The target was the RNA polymerase sigma-70 region 4 domain-containing protein from Hydrogenothermaceae.

Target sequence: MKIAQQIKQKAEEEIKNIVIELYKEGKTQRAISEEVGISVKKVRKILKEAGLSKNAPSEKQVDYLMGLITKFYEVNDISMLKSKLFSLSDKQIKGMFLTLKTYKQIKPSLHYYEKLLNIKLKEDKDGKEKDY

Starting minibinder: GVEEWREIFQDFLDNTDLDAMTAKEIYEEAQSLAEEMAEEAEETGMGKELSRIFKLTLILIFQRMPDKWDDDELDIYVDLMEDAINELDEKYEN

Predicted complex (target, then binder):
């Protein structure tokens, strides 16, 4: 590992430790984001990977959503998808489930989740967003 | 009518500074817009159409905002969105 990469890794580790310490002091995720100068998304991810988030999805929720995702998206790496879904909150899982469940009624855009989950929308679903 | 309702919700999505609002405030503003149209929708028998436009708006907000919300805000919004979708589906889709 090159010296520049080692320095970057040490800085990322120190930021992680600071976020965890501020959270244990009772600060909100938003307050930590503002104080540290990183996104709320990054704060939430750090705390979840440290086992401090209480809003983890259940395996049952993840399994149901994975089954639904495969109806809309090509999934090349099931293990990676499952890992990404467990890194989300239970409410992010619920919101995506509601999106895919209501697709036939309102046809929201499904491209949003491609980058988030590193998956590709199937060609028969890769069409124009239907506004209603 | 329905076309005007779509335009009002699209203008809300395009022109409102959602980043300056709490998740609850965003939901309440979207709900308030739907309530303003509800009397016309009931009088014209178009409640299902308004229902679908509102649900689409809630989902588009959800797709745009969760990276900016903390866990408490995300919980509030998704609970409100789920309750609204379930209630509207029972009234107009079942």
């Amino acid at each position: 590992m090159k010296i520049a990469q080692q320095i970057k890794q040490k800085a990322e580790e120190e930021i992680k430790n600071i976020v965890i310490e501020l959270y244990k002091e009772g600060k909100t995720q938003r307050a930590i984001s503002e104080e540290v100068g990183i996104s709320v998304k990054k704060v939430r991810k750090i705390l979840k990977e440290a086992g401090l988030s209480k809003n983890a999805p259940s395996e049952k929720q993840v399994d149901y959503l994975m089954g639904l995702i495969t109806k809309f998206y090509e999934v090349n790496d099931i293990s990676m998808l499952k890992s990404k879904l467990f890194s989300l909150s239970d409410k992010q899982i619920k919101g995506m489930f509601l999106t895919l469940k209501t697709y036939k009624q309102i046809k929201p855009s499904l491209h949003y989740y491609e980058k988030l989950l590193n998956i590709k929308l199937k060609e028969d679903k890769d069409g124009k967003e239907k506004d209603y | 009518g329905v076309e005007e309702w779509r335009e009002i919700f699209q203008d809300f999505l395009d022109n409102t500074d959602l980043d300056a609002m709490t998740a609850k405030e965003i939901y309440e503003e979207a709900q308030s817009l739907a309530e303003e149209m509800a009397e016309e929708a009931e009088e014209t028998g178009m409640g299902k159409e308004l229902s679908r436009i509102f649900k689409l708006t809630l989902i588009l907000i959800f797709q745009r905002m969760p990276d900016k919300w903390d866990d408490d805000e995300l919980d509030i919004y998704v609970d409100l969105m789920e309750d609204a979708i379930n209630e509207l589906d029972e009234k107009y889709e079942n």

All structures and binding effects described here were predicted computationally, not measured at the bench.

## Mutant 1

Leu56Tyr, Lys68Arg, Asp71Pro and Glu93Arg together were computed to be strongly unfavorable against the starting design, the first incumbent. No reliable complex emerged. The binder's Asp71, in helix 4, had hydrogen-bonded to target Gln29 through backbone and side chain, which proline could hardly reproduce. Leu56 had rested against target Ile106 and Pro108, where tyrosine may have been too bulky.

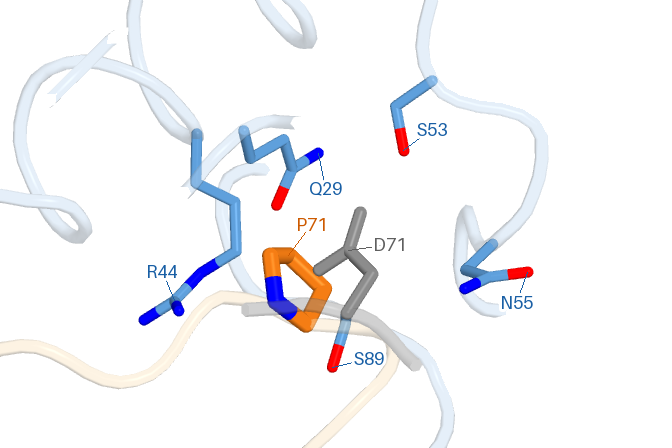
Asp71Pro overlaid on the earlier pose, with the old side chain gray, the new one orange, and target residues including Gln29, Arg44 and Asn55 blue. These views use one predicted model apiece and draw its polar contacts as dashes; the text counts only contacts that most of the models share.

## Mutant 2

Pairing Asp89Met with Glu93Phe was computed to be highly unfavorable, and left the binding mode uncertain. The binder's Glu93, in the terminal loop, had leaned on target Gln105, which Asp89 only grazed. Such modest contacts did not explain so large a loss.

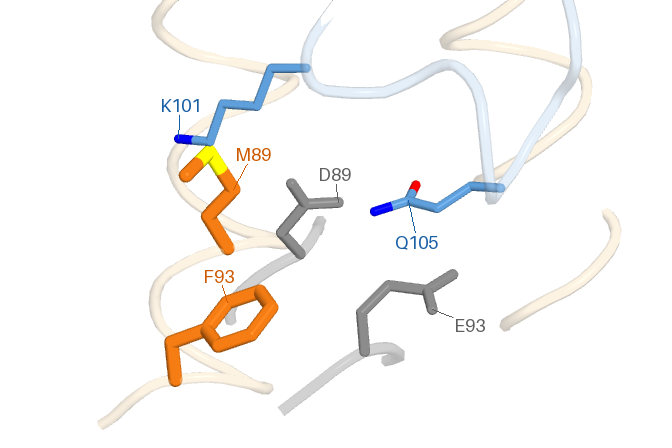
Asp89Met and Glu93Phe superimposed on the earlier pose, near target Lys101 and Gln105.

## Mutant 3

Lys55Leu and Pro66Phe, both in helix 3, were computed to be favorable and were carried forward in a new incumbent. Position 55 traded a hydrogen bond to target Gln105 for nonpolar contact with Ile106. Pro66 had offered only a backbone hydrogen bond to target Arg44; phenylalanine instead nestled among target Leu88, Gln92, Met96, Tyr112 and Leu116, its backbone bonding to Gln92. Covering this largely hydrophobic patch plausibly helped, though neither mutation was tested alone.

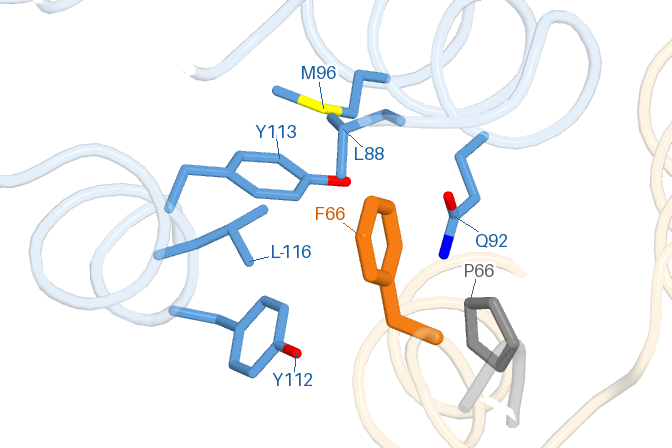
Pro66Phe among target Leu88, Gln92, Met96, Tyr112, Tyr113 and Leu116.

## Mutant 4

Trp69Met with Glu93Phe was computed to be neutral, so the incumbent stayed. The binder's loop position 69 lost its backbone hydrogen bond to target Arg44, while Phe93 gained contact with target Gln105. The salt bridge from binder Glu73 to target Arg30 also disappeared. Tolerance of Phe93 here cast suspicion on Asp89Met in mutant 2, although the backgrounds differed.

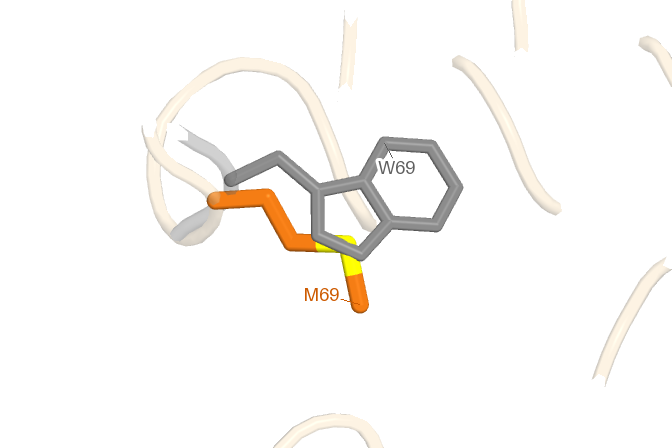
Trp69Met, with the old binder overlaid on the new pose and no target residue near enough to draw.

## Mutant 5

The combination of Leu56Tyr and Gln63Met was computed to be severely unfavorable, with no dependable docking. The binder's Gln63, in helix 3, had hydrogen-bonded to the backbone of target Ser109 while lying against Tyr112 and Tyr113. Methionine has similar reach but lacks the amide for that bond. Tyr56 was again a possible contributor.

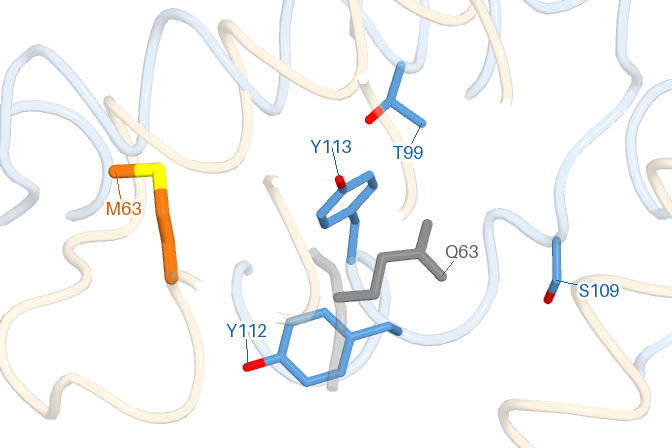
Gln63Met laid over the earlier pose, beside target Ser109, Tyr112 and Tyr113.

## Mutant 6

Leu18Phe, Phe62Asn, Phe66Lys and Glu73Asp were computed to be very unfavorable as a set, and the binder could not be placed reliably. Its Phe62 had covered target Gly95, and Phe66 the neighboring hydrophobic patch, surfaces probably ill suited to an amide and a charge. Shortening Glu73 may also have strained its salt bridge to target Arg30.

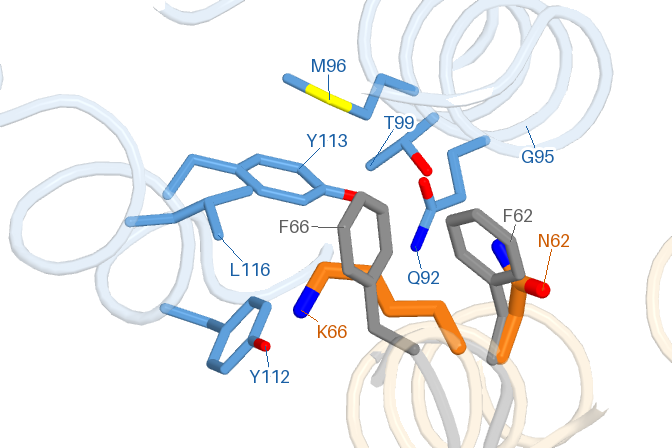
Phe62Asn and Phe66Lys overlaid on the earlier pose, facing target Gly95, Met96 and Tyr112.

## Mutant 7

A mutant carrying Ile59Val, Phe62Lys, Asp79His and Leu88Val was computed to be strongly unfavorable. Its binding mode was unresolved. The binder's Asp79 and Leu88 had been marginal to the interface, so helix 3 seemed the likelier source: valine shortened the side chain that met target Thr99 and Pro108, and lysine replaced the ring over target Gly95 with a charge.

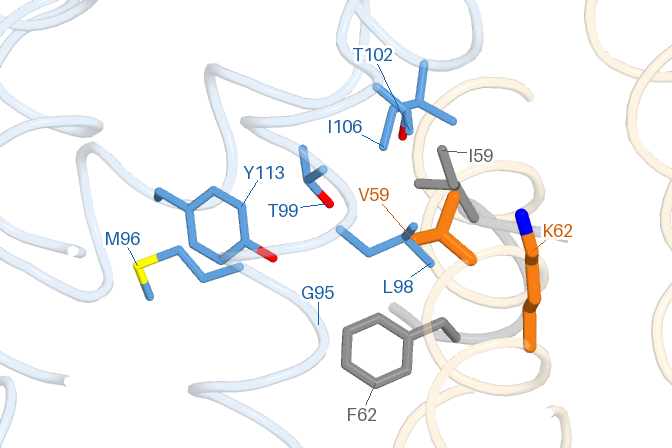
Ile59Val and Phe62Lys near target Gly95, Thr99 and Thr102.

## Mutant 8

Tyr27Phe, Leu55Lys, Leu56Ser and Phe66Ser were together computed to make little difference, and were not kept. Polar contacts replaced hydrophobic ones: Lys55 regained its hydrogen bond to target Gln105, Ser56 bonded to the backbone of target Tyr132, and Ser66 bonded to target Tyr112 and, through its backbone, Arg44. Position 27 stayed off the interface. Phe66 thus appeared dispensable when other interactions compensated.

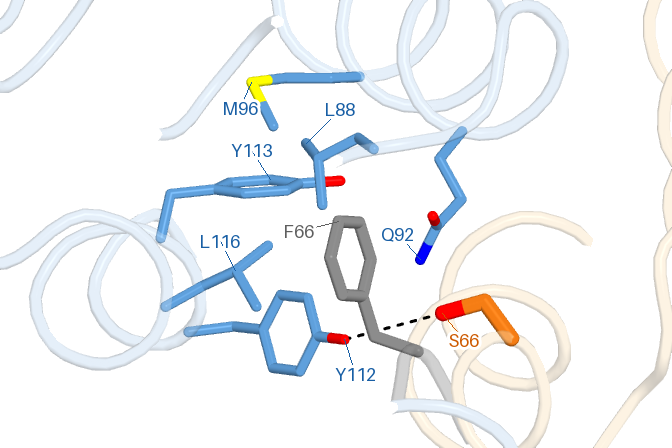
Phe66Ser beside target Gln92, Met96, Tyr112 and Leu116.

## Mutant 9

Tyr27Phe and Leu56Ser, now joined by Gln31Glu and Phe66Tyr, were computed to be highly unfavorable. Tyr66 kept most of the phenylalanine's contacts but lost target Leu88, perhaps because a hydroxyl at the ring's tip fitted poorly. Ser56 touched target Ile106 without the hydrogen bond seen in mutant 8, and Glu31, in helix 2, had no lasting target partner. These small shifts only partly explained the drop.

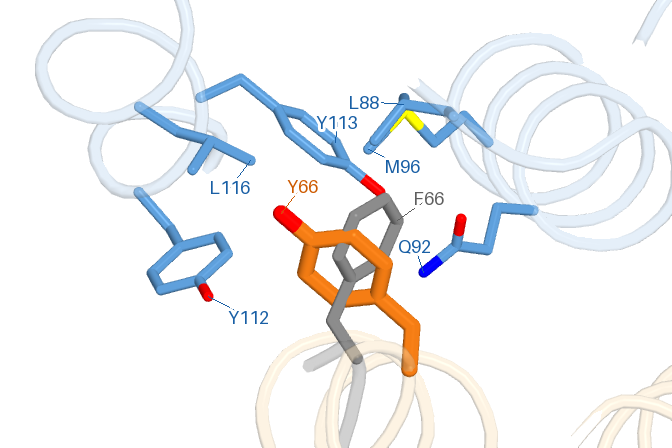
Phe66Tyr with target Leu88, Gln92, Met96 and Tyr112.

## Mutant 10

Gln63Met plus Glu82Asn was computed to be severely unfavorable and yielded no trustworthy complex. The binder's Glu82, in helix 4, had formed a salt bridge with target Lys94 and lain against Leu98; asparagine is shorter and uncharged. Methionine again removed the amide that bonded to target Ser109, so either polar anchor could have mattered.

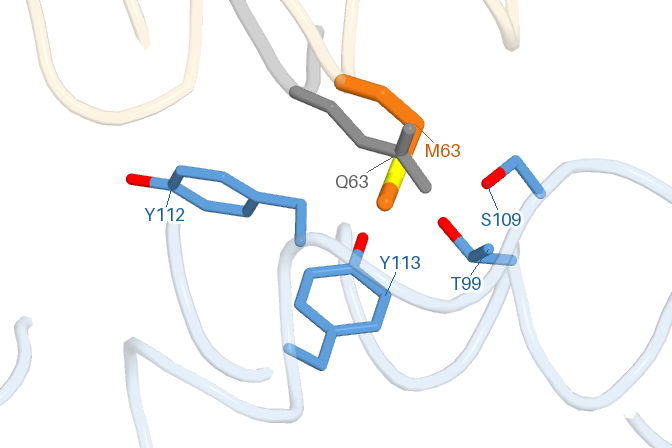
Gln63Met superimposed on the earlier pose, near target Thr99, Ser109 and Tyr112.

## Mutant 11

Though chemically conservative, Asp67Glu and Leu74Val were computed to be unfavorable. At the end of helix 3, position 67 gave up its salt bridge with target Lys41 for contact with Leu116 and a backbone hydrogen bond to Arg44. Val74 still met target Lys91 and Gln92, but its branching near the backbone may have suited helix 4 less well than leucine.

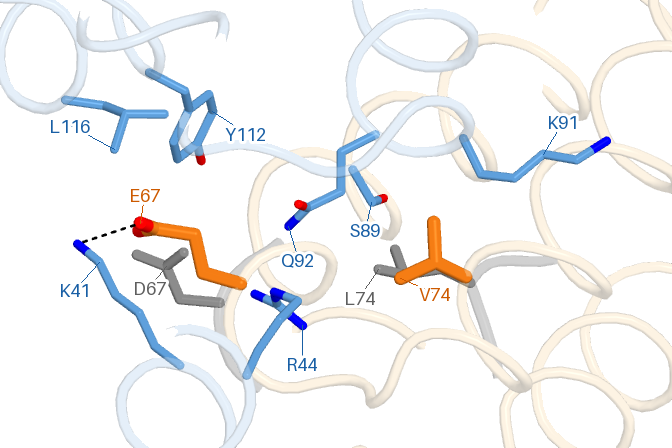
Asp67Glu and Leu74Val with target Lys41, Arg44, Lys91, Gln92 and Leu116.

## Mutant 12

Leu60Met, Phe66Leu, Asp72Tyr and Asp89Ala were jointly computed to be very unfavorable, leaving the pose in doubt. Leucine would cover less of the target's Met96 patch than phenylalanine, and alanine could not keep the hydrogen bond Asp89 had formed with target Gln105. Since Ser66 had been tolerated in another setting, lost bulk alone was an incomplete explanation.

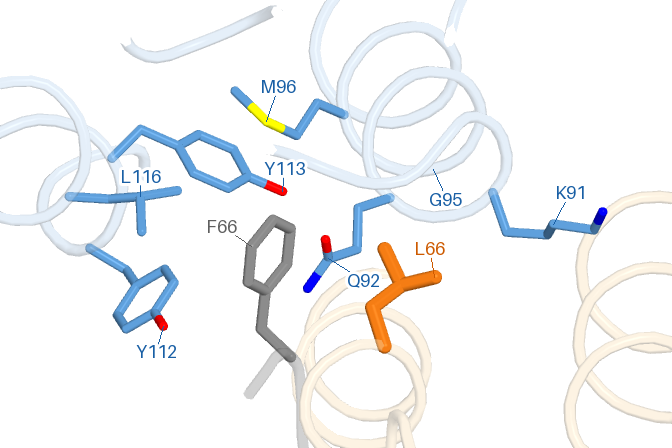
Phe66Leu laid over the earlier pose, facing target Gln92, Met96 and Tyr112.

## Mutant 13

Combining Leu13Glu, Phe66Tyr, Glu82Gln and Ile85Leu was computed to be strongly unfavorable. Tyr66 again missed target Leu88. In helix 4, Gln82 retained contact with target Leu98 but lost the salt bridge to Lys94, while Leu85 kept Thr102 and lost Leu98. The results for both amides at 82 were consistent with a need for negative charge there. Glu13 may also have destabilized helix 1.

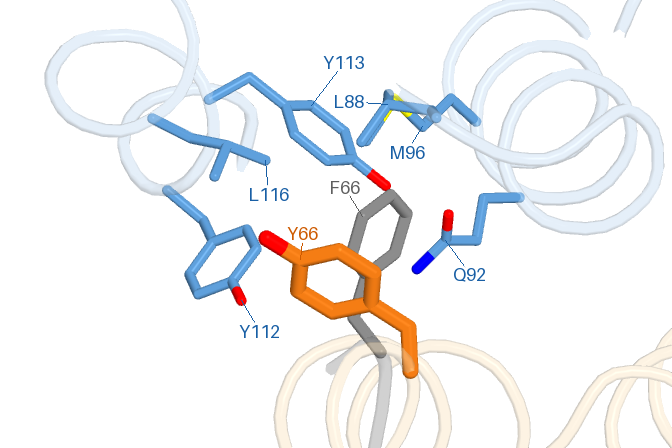
Phe66Tyr against target Gln92, Met96, Tyr112 and Leu116.

## Mutant 14

Ser32Asp, Leu55Lys, Phe62Tyr and Phe66Asn were computed to be highly unfavorable in combination. No convincing arrangement was found. Lys55 had been tolerated earlier, and Ser32 lay off the interface, which pointed toward the binder's two phenylalanines. Asparagine would leave the hydrophobic patch poorly covered, and even an added hydroxyl might have been unwelcome near target Gly95.

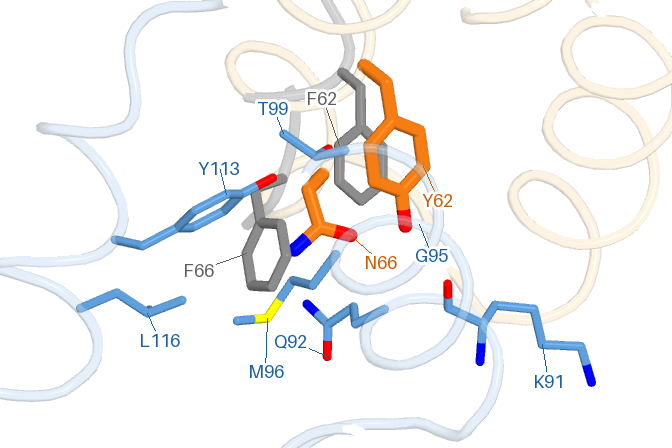
Phe62Tyr and Phe66Asn overlaid on the earlier pose, near target Gln92, Gly95 and Met96.

## Mutant 15

The set Leu13Met, Leu56Tyr, Phe66His and Leu74Ile was computed to be unfavorable. His66 hydrogen-bonded to target Gln92 and touched Tyr112, but left Leu88, Met96 and Leu116 uncovered. Tyr56 kept target Pro108 while losing Ile106 and Tyr132. Ile74, like valine before it, preserved the contacts with target Lys91 and Gln92, so reduced hydrophobic contact along helix 3 was the more visible cost.

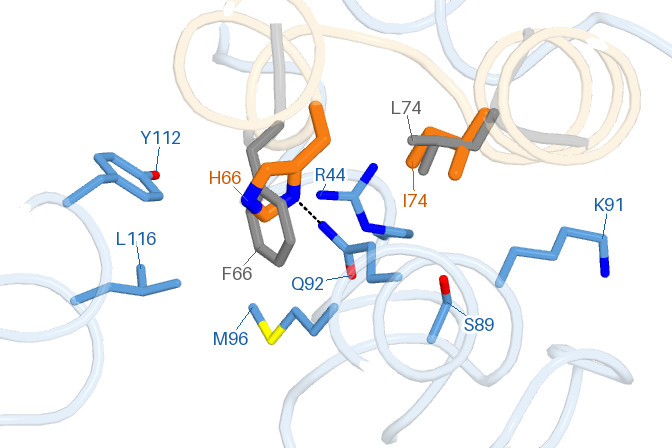
Phe66His and Leu74Ile beside target Lys91, Gln92, Met96 and Tyr112.

## Mutant 16

Ile59Lys with Glu73Gln was computed to be severely unfavorable. Lys59 still reached target Thr99 but lost Pro108, and Gln73 lost the salt bridge to target Arg30. The binder shifted, pulling Leu55 off target Ile106 and Phe66 off Tyr112. Because the Arg30 bridge had lapsed harmlessly in mutant 4, the charge introduced into the nonpolar face of helix 3 was the likelier cause.

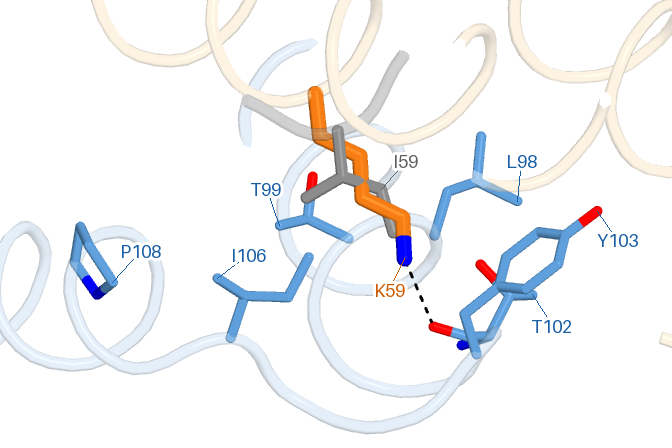
Ile59Lys near target Thr99, Thr102, Ile106 and Pro108.

## Mutant 17

Together, Gln10Asn and Glu73Trp were computed to be very unfavorable, with no well-defined complex. Gln10, in helix 1, had touched target Tyr132. Tryptophan replaced the acidic partner of target Arg30 with a large ring, and that bulk may have mattered beyond the loss of charge.

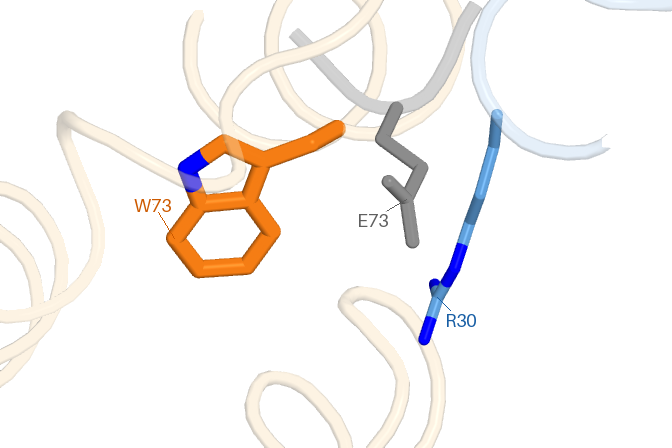
Glu73Trp superimposed on the earlier pose, next to target Arg30.

## Mutant 18

Arg52Lys, Leu60Glu, Asp71Glu and Asp75Glu were computed to be favorable, and all passed into the new incumbent. Position 52 exchanged a hydrogen bond to the backbone of target Gln105 for contact with Ile106, while Glu60 let go of target Tyr132. The longer Glu71 kept its salt bridge to target Arg44 and hydrogen bond to Asn55, and reached Ser89 at the expense of its bonds to Gln29. Glu75 stayed against target Lys91. Glutamate's greater helix propensity may have helped, but no mutation could be credited individually.

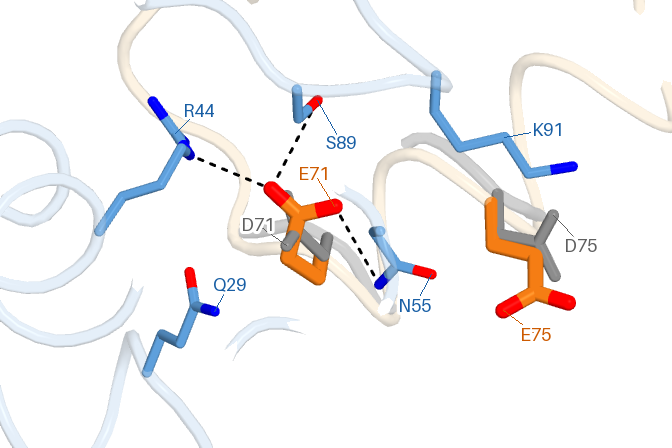
Asp71Glu and Asp75Glu with target Gln29, Arg44, Asn55, Ser89 and Lys91.

## Mutant 19

The reversion Glu71Asp, paired with Leu88Tyr, was computed to be neutral and was not retained. Asp71 recovered its hydrogen bonds to target Gln29, gave up Ser89, and kept Arg44 and Asn55. The binder's Tyr88 only brushed target Gln105 and Ile106, as leucine had. Either acid therefore seemed adequate at 71, suggesting that the preceding gain arose elsewhere.

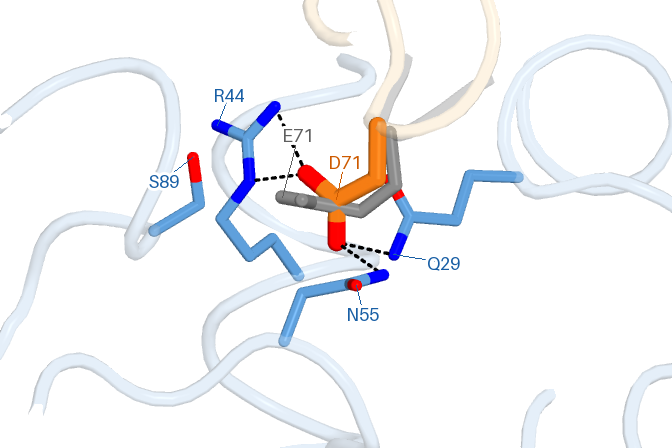
Glu71Asp among target Gln29, Arg44, Asn55 and Ser89.

## What the predictions favor

The best design overall was mutant 18, carrying Arg52Lys, Lys55Leu, Leu60Glu, Pro66Phe, Asp71Glu and Asp75Glu. It was computed to be favorable relative to the start, with a confidently modelled interface.

Final sequence: GVEEWREIFQDFLDNTDLDAMTAKEIYEEAQSLAEEMAEEAEETGMGKELSKIFLLTLIEIFQRMFDKWDEDELEIYVDLMEDAINELDEKYEN

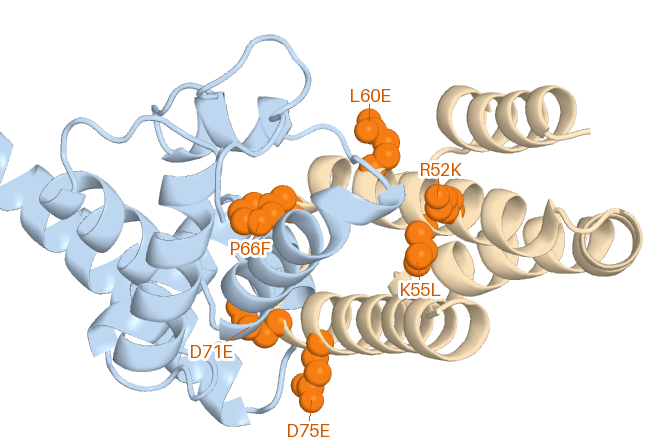
The final complex, with the target pale blue, the binder pale orange and side chains that differ from the start as orange spheres.

The predictions favored a largely hydrophobic helix 3: Leu55 and Leu56 against target Ile106, Ile59 against Thr99 and Pro108, Phe62 over Gly95, and Phe66 in the patch around Leu88, Met96 and Leu116. Within that face, Gln63 supplied an amide for the backbone of target Ser109. Lys55, Ser56 and Ser66 together offered a polar alternative, without computed gain.

On helix 4, they favored acids facing the target's basic residues: either acid at 71 for Arg44, Glu75 and Asp79 near Lys91, and Glu82 for Lys94. Nonpolar Leu74 and Val78 lay along the target's Lys91 to Gly95 stretch, with Met81 and Ile85 against Leu98.

The changes to avoid, inferred from combined mutations, were tyrosine at 56 or 66, lysine at 59, polar replacements for Phe62, methionine at 63, valine or isoleucine at 74, and loss of the charge at 82. Glu73 also seemed best left alone, although its salt bridge was absent from the final model.